# Reading the interface of a minibinder against a Fluviicola ABC transporter ATPase

The target is an ABC transporter ATPase from Fluviicola, or possibly one domain of it: MIPFEELPDNARLWSYQSDRKLTATEKSWIEEILPPFLAEWAAHGAKLNAYGAVLGDYHVVLAVNEDQANASGCSIDSSVRFIKQLEKELNVSFFNRLKMLVDNGQDVFFTSYSELDQLPPDTLVYNNMVMSVGEWKNSWKVPVSSLLNNH

The starting binder has 63 residues: FTQAQLDYFFEFFLQIMERLRPDVPPGQLQEATAEKLRQFLRDDGVTEAQMDEIVADALRRMQ

The site centers on a target loop containing F95, N96, R97 and L98. The binder's first helix runs across it, from target Y113 and M129 to a target helix bearing D77, V80 and K84. Its second helix meets the same loop and target residues S112 to S114.

All structures and binding outcomes here come from computation, not measurement. Each variant is built on the baseline, the best design so far, and compared with it.

## The first helix, around target F95 and K84

What would you expect if Q15M were applied to the binder? Expect much weaker binding. Binder Q15 lies against target F95 and M129 and hydrogen-bonds to target R97. Methionine has a similar length but lacks the polar amide, and the variant cannot be placed reliably on the target. This suggests that R97 needs a polar partner here.

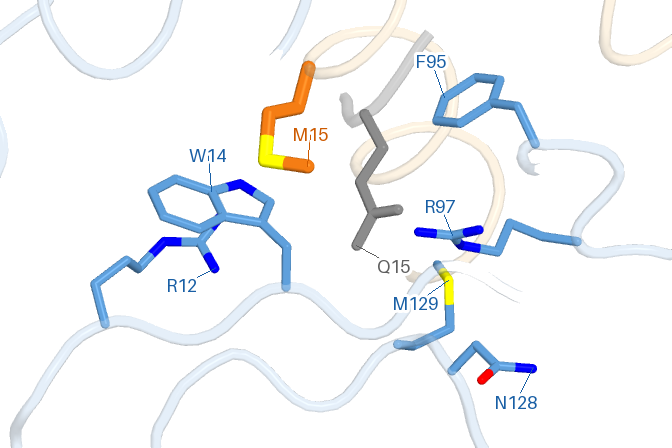
Q15M overlaid on the baseline pose near target F95, R97 and M129, with the old side chain gray, the new one orange and target residues blue. Only one of the repeated predictions is pictured each time, with dashes for its possible hydrogen bonds; the text counts only contacts that most of the models share.

Should I16W be considered a gain-of-binding variant? No, it is predicted to lose a great deal of binding. Tryptophan touches target F95 just as isoleucine does, and binder R19 gains contact with target V80, but binder F12 and Q15 both lose F95. The bulky ring may keep its neighbors from settling around that residue.

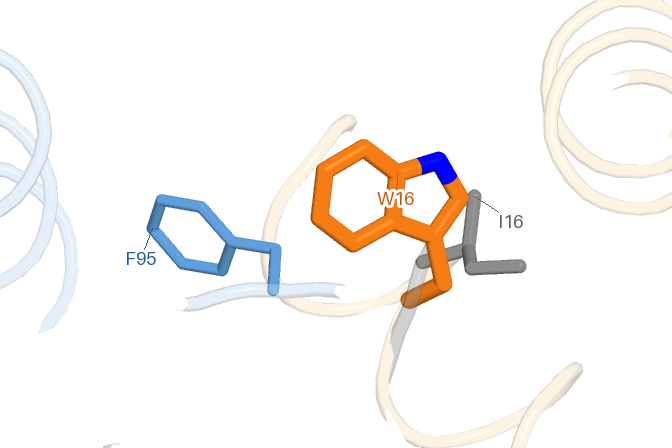
I16W beside target F95.

Would R19T+D23I bind less well than the baseline? Yes, less well, by prediction. Binder R19 forms a salt bridge with target E87 and a backbone hydrogen bond to target K84, while binder D23 pairs with the charge of K84. Threonine only rests against target V80 and F95, and isoleucine finds no lasting partner. Binder I16 also loses F95, and binder R21 its salt bridge to target D77. Lost charge pairing is a plausible cause, though neither substitution is tested alone.

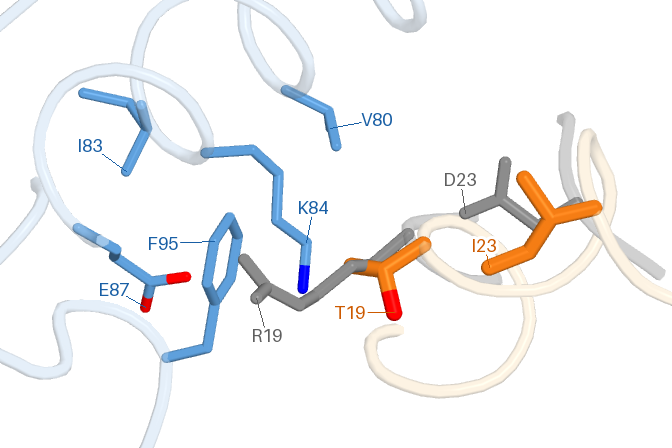
R19T+D23I with target V80, K84, E87 and F95.

## The second helix and the following loop

Does F40Y+V46N bring about stronger binding than the baseline's? Yes, stronger binding is predicted, and both substitutions enter the baseline. Binder F40 contacts target F95 and N96, whereas tyrosine keeps only N96. In the binder's loop, V46 grazes target S114, and asparagine makes no persistent contact. Both substitutions add polarity, but the contacts do not explain the gain or show which one matters.

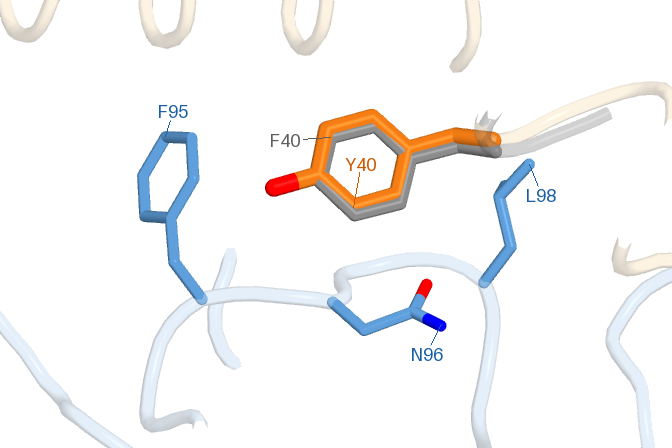
F40Y with target F95, N96 and L98.

## Along the first helix, from target M129 to K84

Does the E11V variant hold onto the target as well as the baseline? No, its predicted hold is far weaker. Binder E11, in the first helix, leans on target M129, and with valine no dependable binding arrangement emerges. A short, branched side chain may fail to reach M129, and valine also suits helices less well.

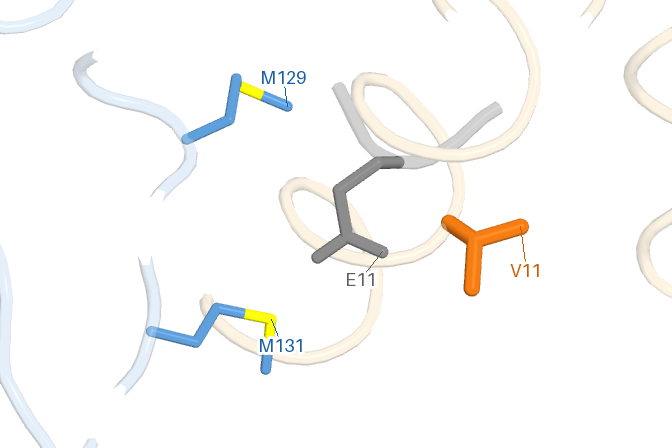
E11V overlaid on the baseline pose near target M129 and M131.

What would you expect from E11R+R19K? Expect much weaker binding. In the baseline, binder E11 meets target M129, and binder R19 engages target K84, E87 and F95. The variant reverses one charge and shortens the side chain carrying the other. Its placement is uncertain, so contacts cannot divide the loss between the two.

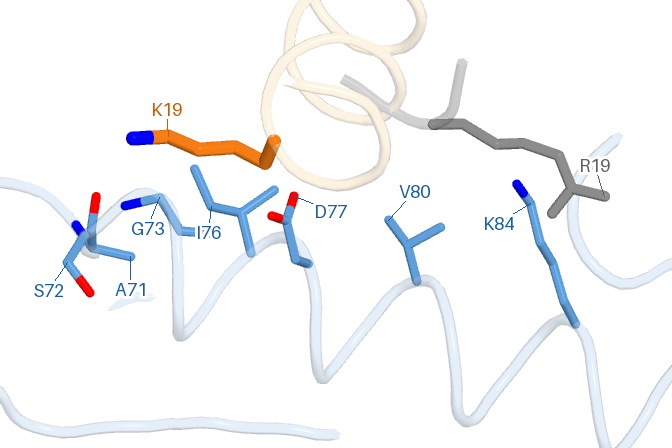
R19K from E11R+R19K, overlaid on the baseline pose near target I76, D77, V80 and K84.

Should R19K alone count as a gain-of-binding variant? No, the predicted loss is large, again with no trustworthy placement. Lysine keeps the positive charge but lacks arginine's broad, flat tip, which may help it fit between target K84, E87 and F95. In this baseline, even a conservative substitution is costly.

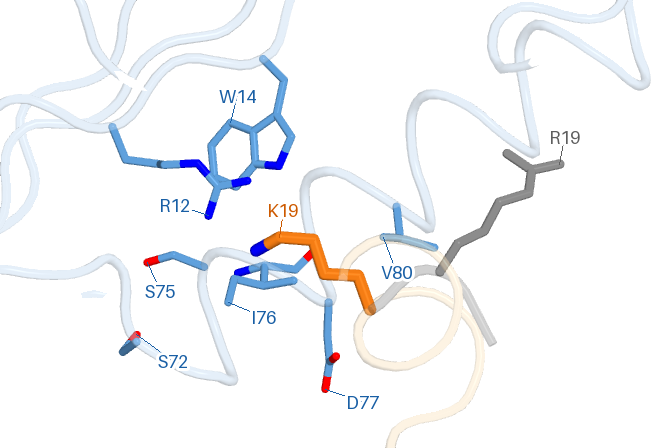
R19K overlaid on the baseline pose near target R12, W14, I76 and D77.

Would F9L+R19Q+P25D bind less well than the baseline? No, it is predicted to bind about as well, and the baseline stays. Leucine at binder position 9 keeps target Y113 but loses target L98. Glutamine at 19 gives up the salt bridge to target E87, yet retains the contact with target F95 and the backbone hydrogen bond to target K84. Binder loop position 25 has no regular partner either way.

Elsewhere, binder Y8 loses L98 and binder I16 loses F95, while binder T2 and A4 reach target L148, and A4 bonds to target N150. These gains may offset the losses.

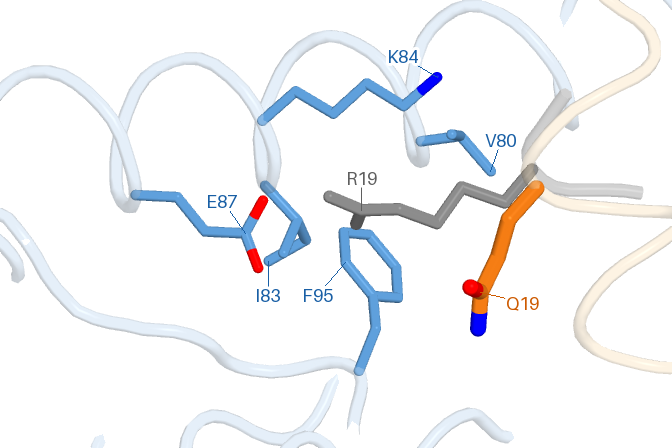
R19Q with target V80, K84, E87 and F95.

## The central loop and its flanks

Does F12H+E18D+D44I bring about stronger binding? No, predicted binding weakens sharply, and the complex is poorly defined. Binder F12 covers target F95, R97 and L98. Binder E18 forms a salt bridge with target R12, hydrogen-bonds to target W14 and touches target I76. On the second helix, binder D44 hydrogen-bonds to the backbone of target Y113 and S114. A more polar ring, a shorter acid and a nonpolar side chain could each disturb their respective patch, so none can be singled out.

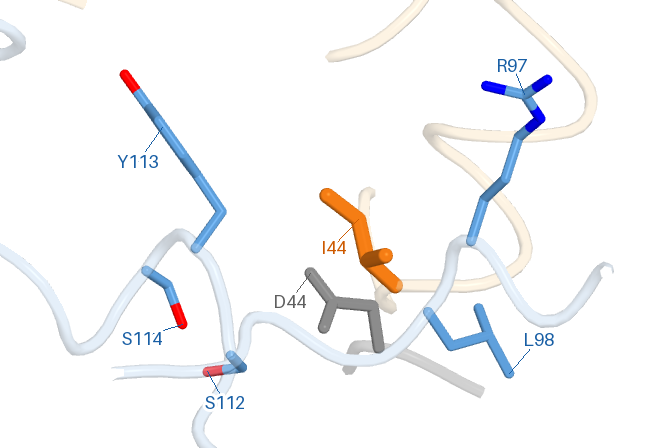
D44I with target L98, S112, Y113 and S114.

Does Y8M+Q15V+P22L hold on as well as the baseline? No, it is predicted to hold on less well. Methionine at binder position 8 keeps target Y113 but loses target L98, M129 and the hydrogen bond to the R97 backbone. Valine at 15 touches R97 without bonding to it. Leucine at 22 reaches target D77, V80 and R81, where proline only brushes D77.

Binder F12 and I16 also lose target F95, and binder R19 comes close to the like charge of target K84. The added packing apparently cannot make up for these changes.

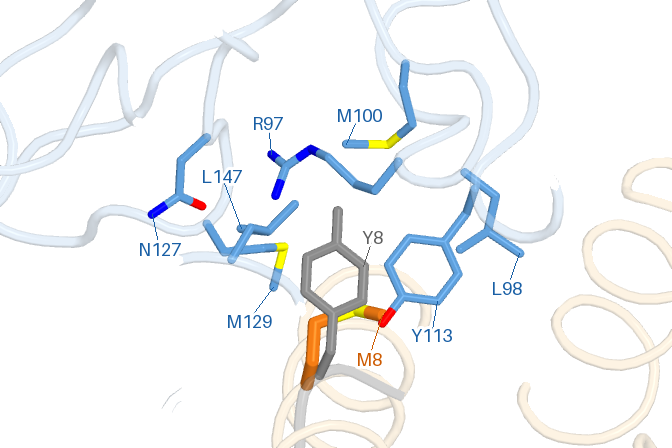
Y8M with target R97, L98, Y113 and M129.

What would you expect if the binder carried Q15I+D44Y? Expect much weaker binding. No convincing complex emerges. Isoleucine cannot reproduce the hydrogen bond from binder Q15 to target R97, and tyrosine puts a large ring where the small acid D44 meets the backbone of target Y113 and S114. Either substitution, or both, could be responsible.

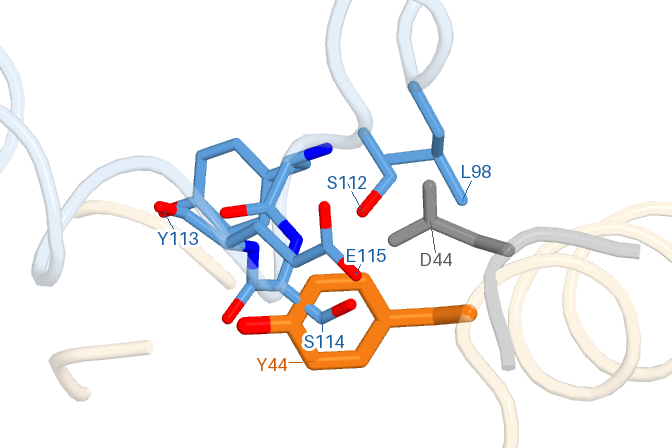
D44Y overlaid on the baseline pose near target L98, S112, Y113 and S114.

Should T2S+E18Y be considered a gain-of-binding variant? No, predicted binding falls steeply, and the binder's position becomes uncertain. Binder T2 only skims target L148, whereas binder E18 engages target R12, W14 and I76. Removing the acid that pairs with R12 seems the likelier cause, although this variant does not isolate it.

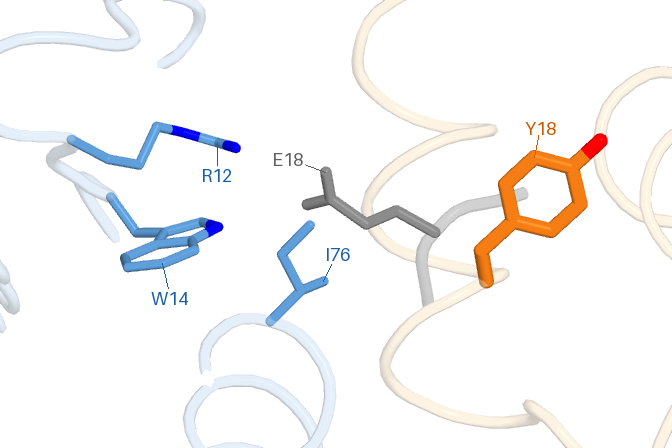
E18Y overlaid on the baseline pose near target R12, W14 and I76.

## The surface around target R97 and M129

Would Q15D bind less well than the baseline? No, it is predicted to bind better, and D15 joins the baseline. Glutamine's hydrogen bond to target R97 becomes a salt bridge, which plausibly drives the gain and fits the poorer results of variants with methionine, valine or isoleucine here.

Other contacts shift too. Binder T2 bonds to the backbone of target L148, binder F12 trades target F95 for N96, and binder I16 loses F95. Binder R19 gains target V80 but gives up its salt bridge to target E87.

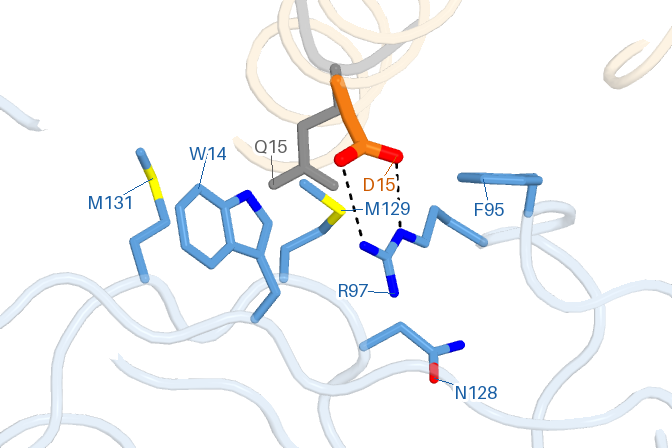
Q15D with target F95, R97 and M129.

Does E11R+R19Q+A34T bring about stronger binding than this baseline's? No, predicted binding weakens greatly. Binder E11 now rests on target M129 and M131, and binder R19 on target V80, K84 and F95, while binder A34 in the second helix has no stable target contact. The variant has no reliable placement, leaving the cause open. R19Q has already appeared in a neutral combination, so its effect may depend on its neighbors.

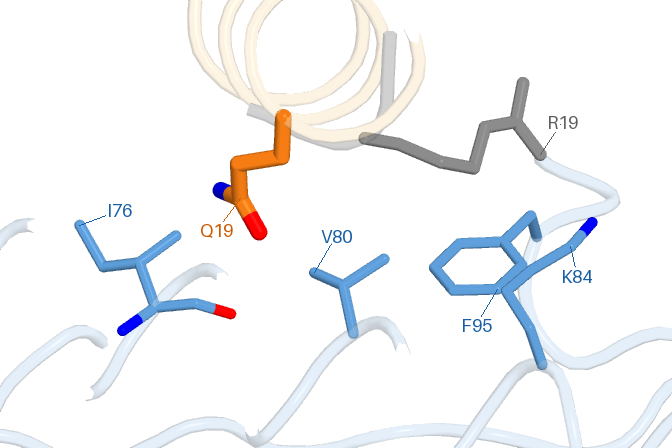
R19Q with target I76, V80, K84 and F95.

Does E11F+F12Q+D23T hold onto the target as well as the baseline? No, its predicted hold is far weaker, with no well-defined arrangement. The variant places a rigid ring by target M129 and M131, removes the binder ring covering target N96, R97 and L98, and takes away the acid paired with target K84. Any of these could contribute.

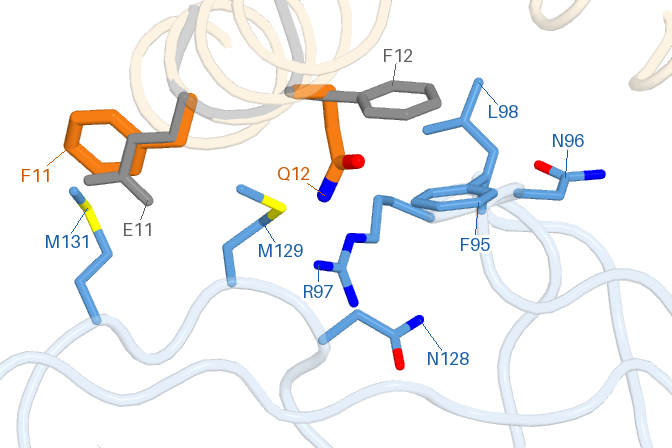
E11F+F12Q overlaid on the baseline pose near target N96, R97, L98, M129 and M131.

What would you expect from E11R+R19K+N46F? Expect stronger binding, so this variant becomes the baseline. Binder R11 keeps the contacts with target M129 and M131, adding a hydrogen bond to the M129 backbone and a salt bridge to target E135. Binder K19 retains target V80, K84 and F95 and hydrogen-bonds to target Y16, although it sits near the positive target R97. Binder F46 lies against target Y113 and S114, where asparagine only grazes S114. Meanwhile, binder F12 gains M129, binder A4 loses packing against target N149 and N150, and binder Y8 loses target L98.

Compare the large predicted loss from E11R+R19K earlier. The two variants differ only at binder positions 15 and 46, so D15, F46 or both change the result. Perhaps the acid at 15 balances the positive charges one helical turn to either side.

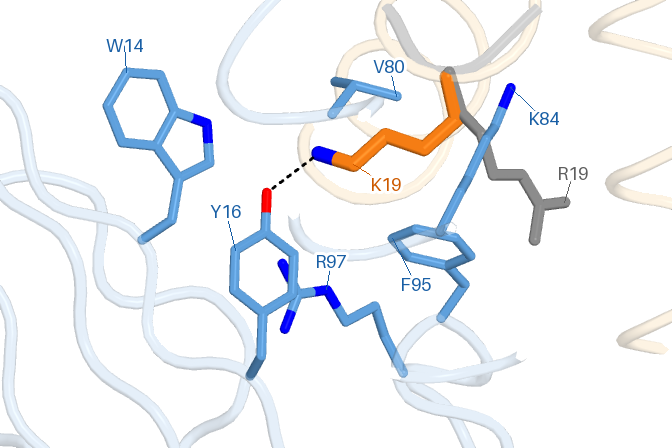
R19K with target Y16, V80, K84, F95 and R97.

## The whole interface

The best design carries E11R+Q15D+R19K+F40Y+V46F relative to the start. It is predicted to bind far better than the starting binder, with a confidently modelled interface.

Its sequence is: FTQAQLDYFFRFFLDIMEKLRPDVPPGQLQEATAEKLRQYLRDDGFTEAQMDEIVADALRRMQ

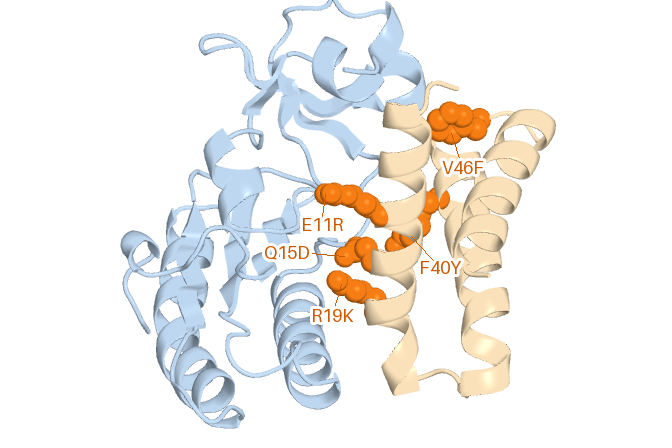
The final complex, with the target pale blue, the binder pale orange and side chains that differ from the start as orange spheres.

The predictions favor an aromatic center, with binder Y8, F9 and F12 covering the target's central loop, Y113 and M129. Around it they favor matched charges: binder D15 with target R97, binder E18 with target R12, binder R21 with target D77, and binder D23 with target K84. Of these pairings, only the first is supported by a single substitution. On the second helix and its loop, the favored binder keeps the small acid D44 against the backbone of target Y113 and S114, flanked by aromatic Y40 and F46.

Long, positive side chains at binder positions 11 and 19 can reach target E135 and Y16, but the R11 and K19 pair is favored only in the design that also has D15 and F46. The predictions argue against nonpolar residues at binder position 15, tryptophan at 16 and valine at 11. Less directly, since the evidence comes from combined substitutions, they discourage removing the binder's rings at 8 and 12 or replacing its acids at 18, 23 and 44.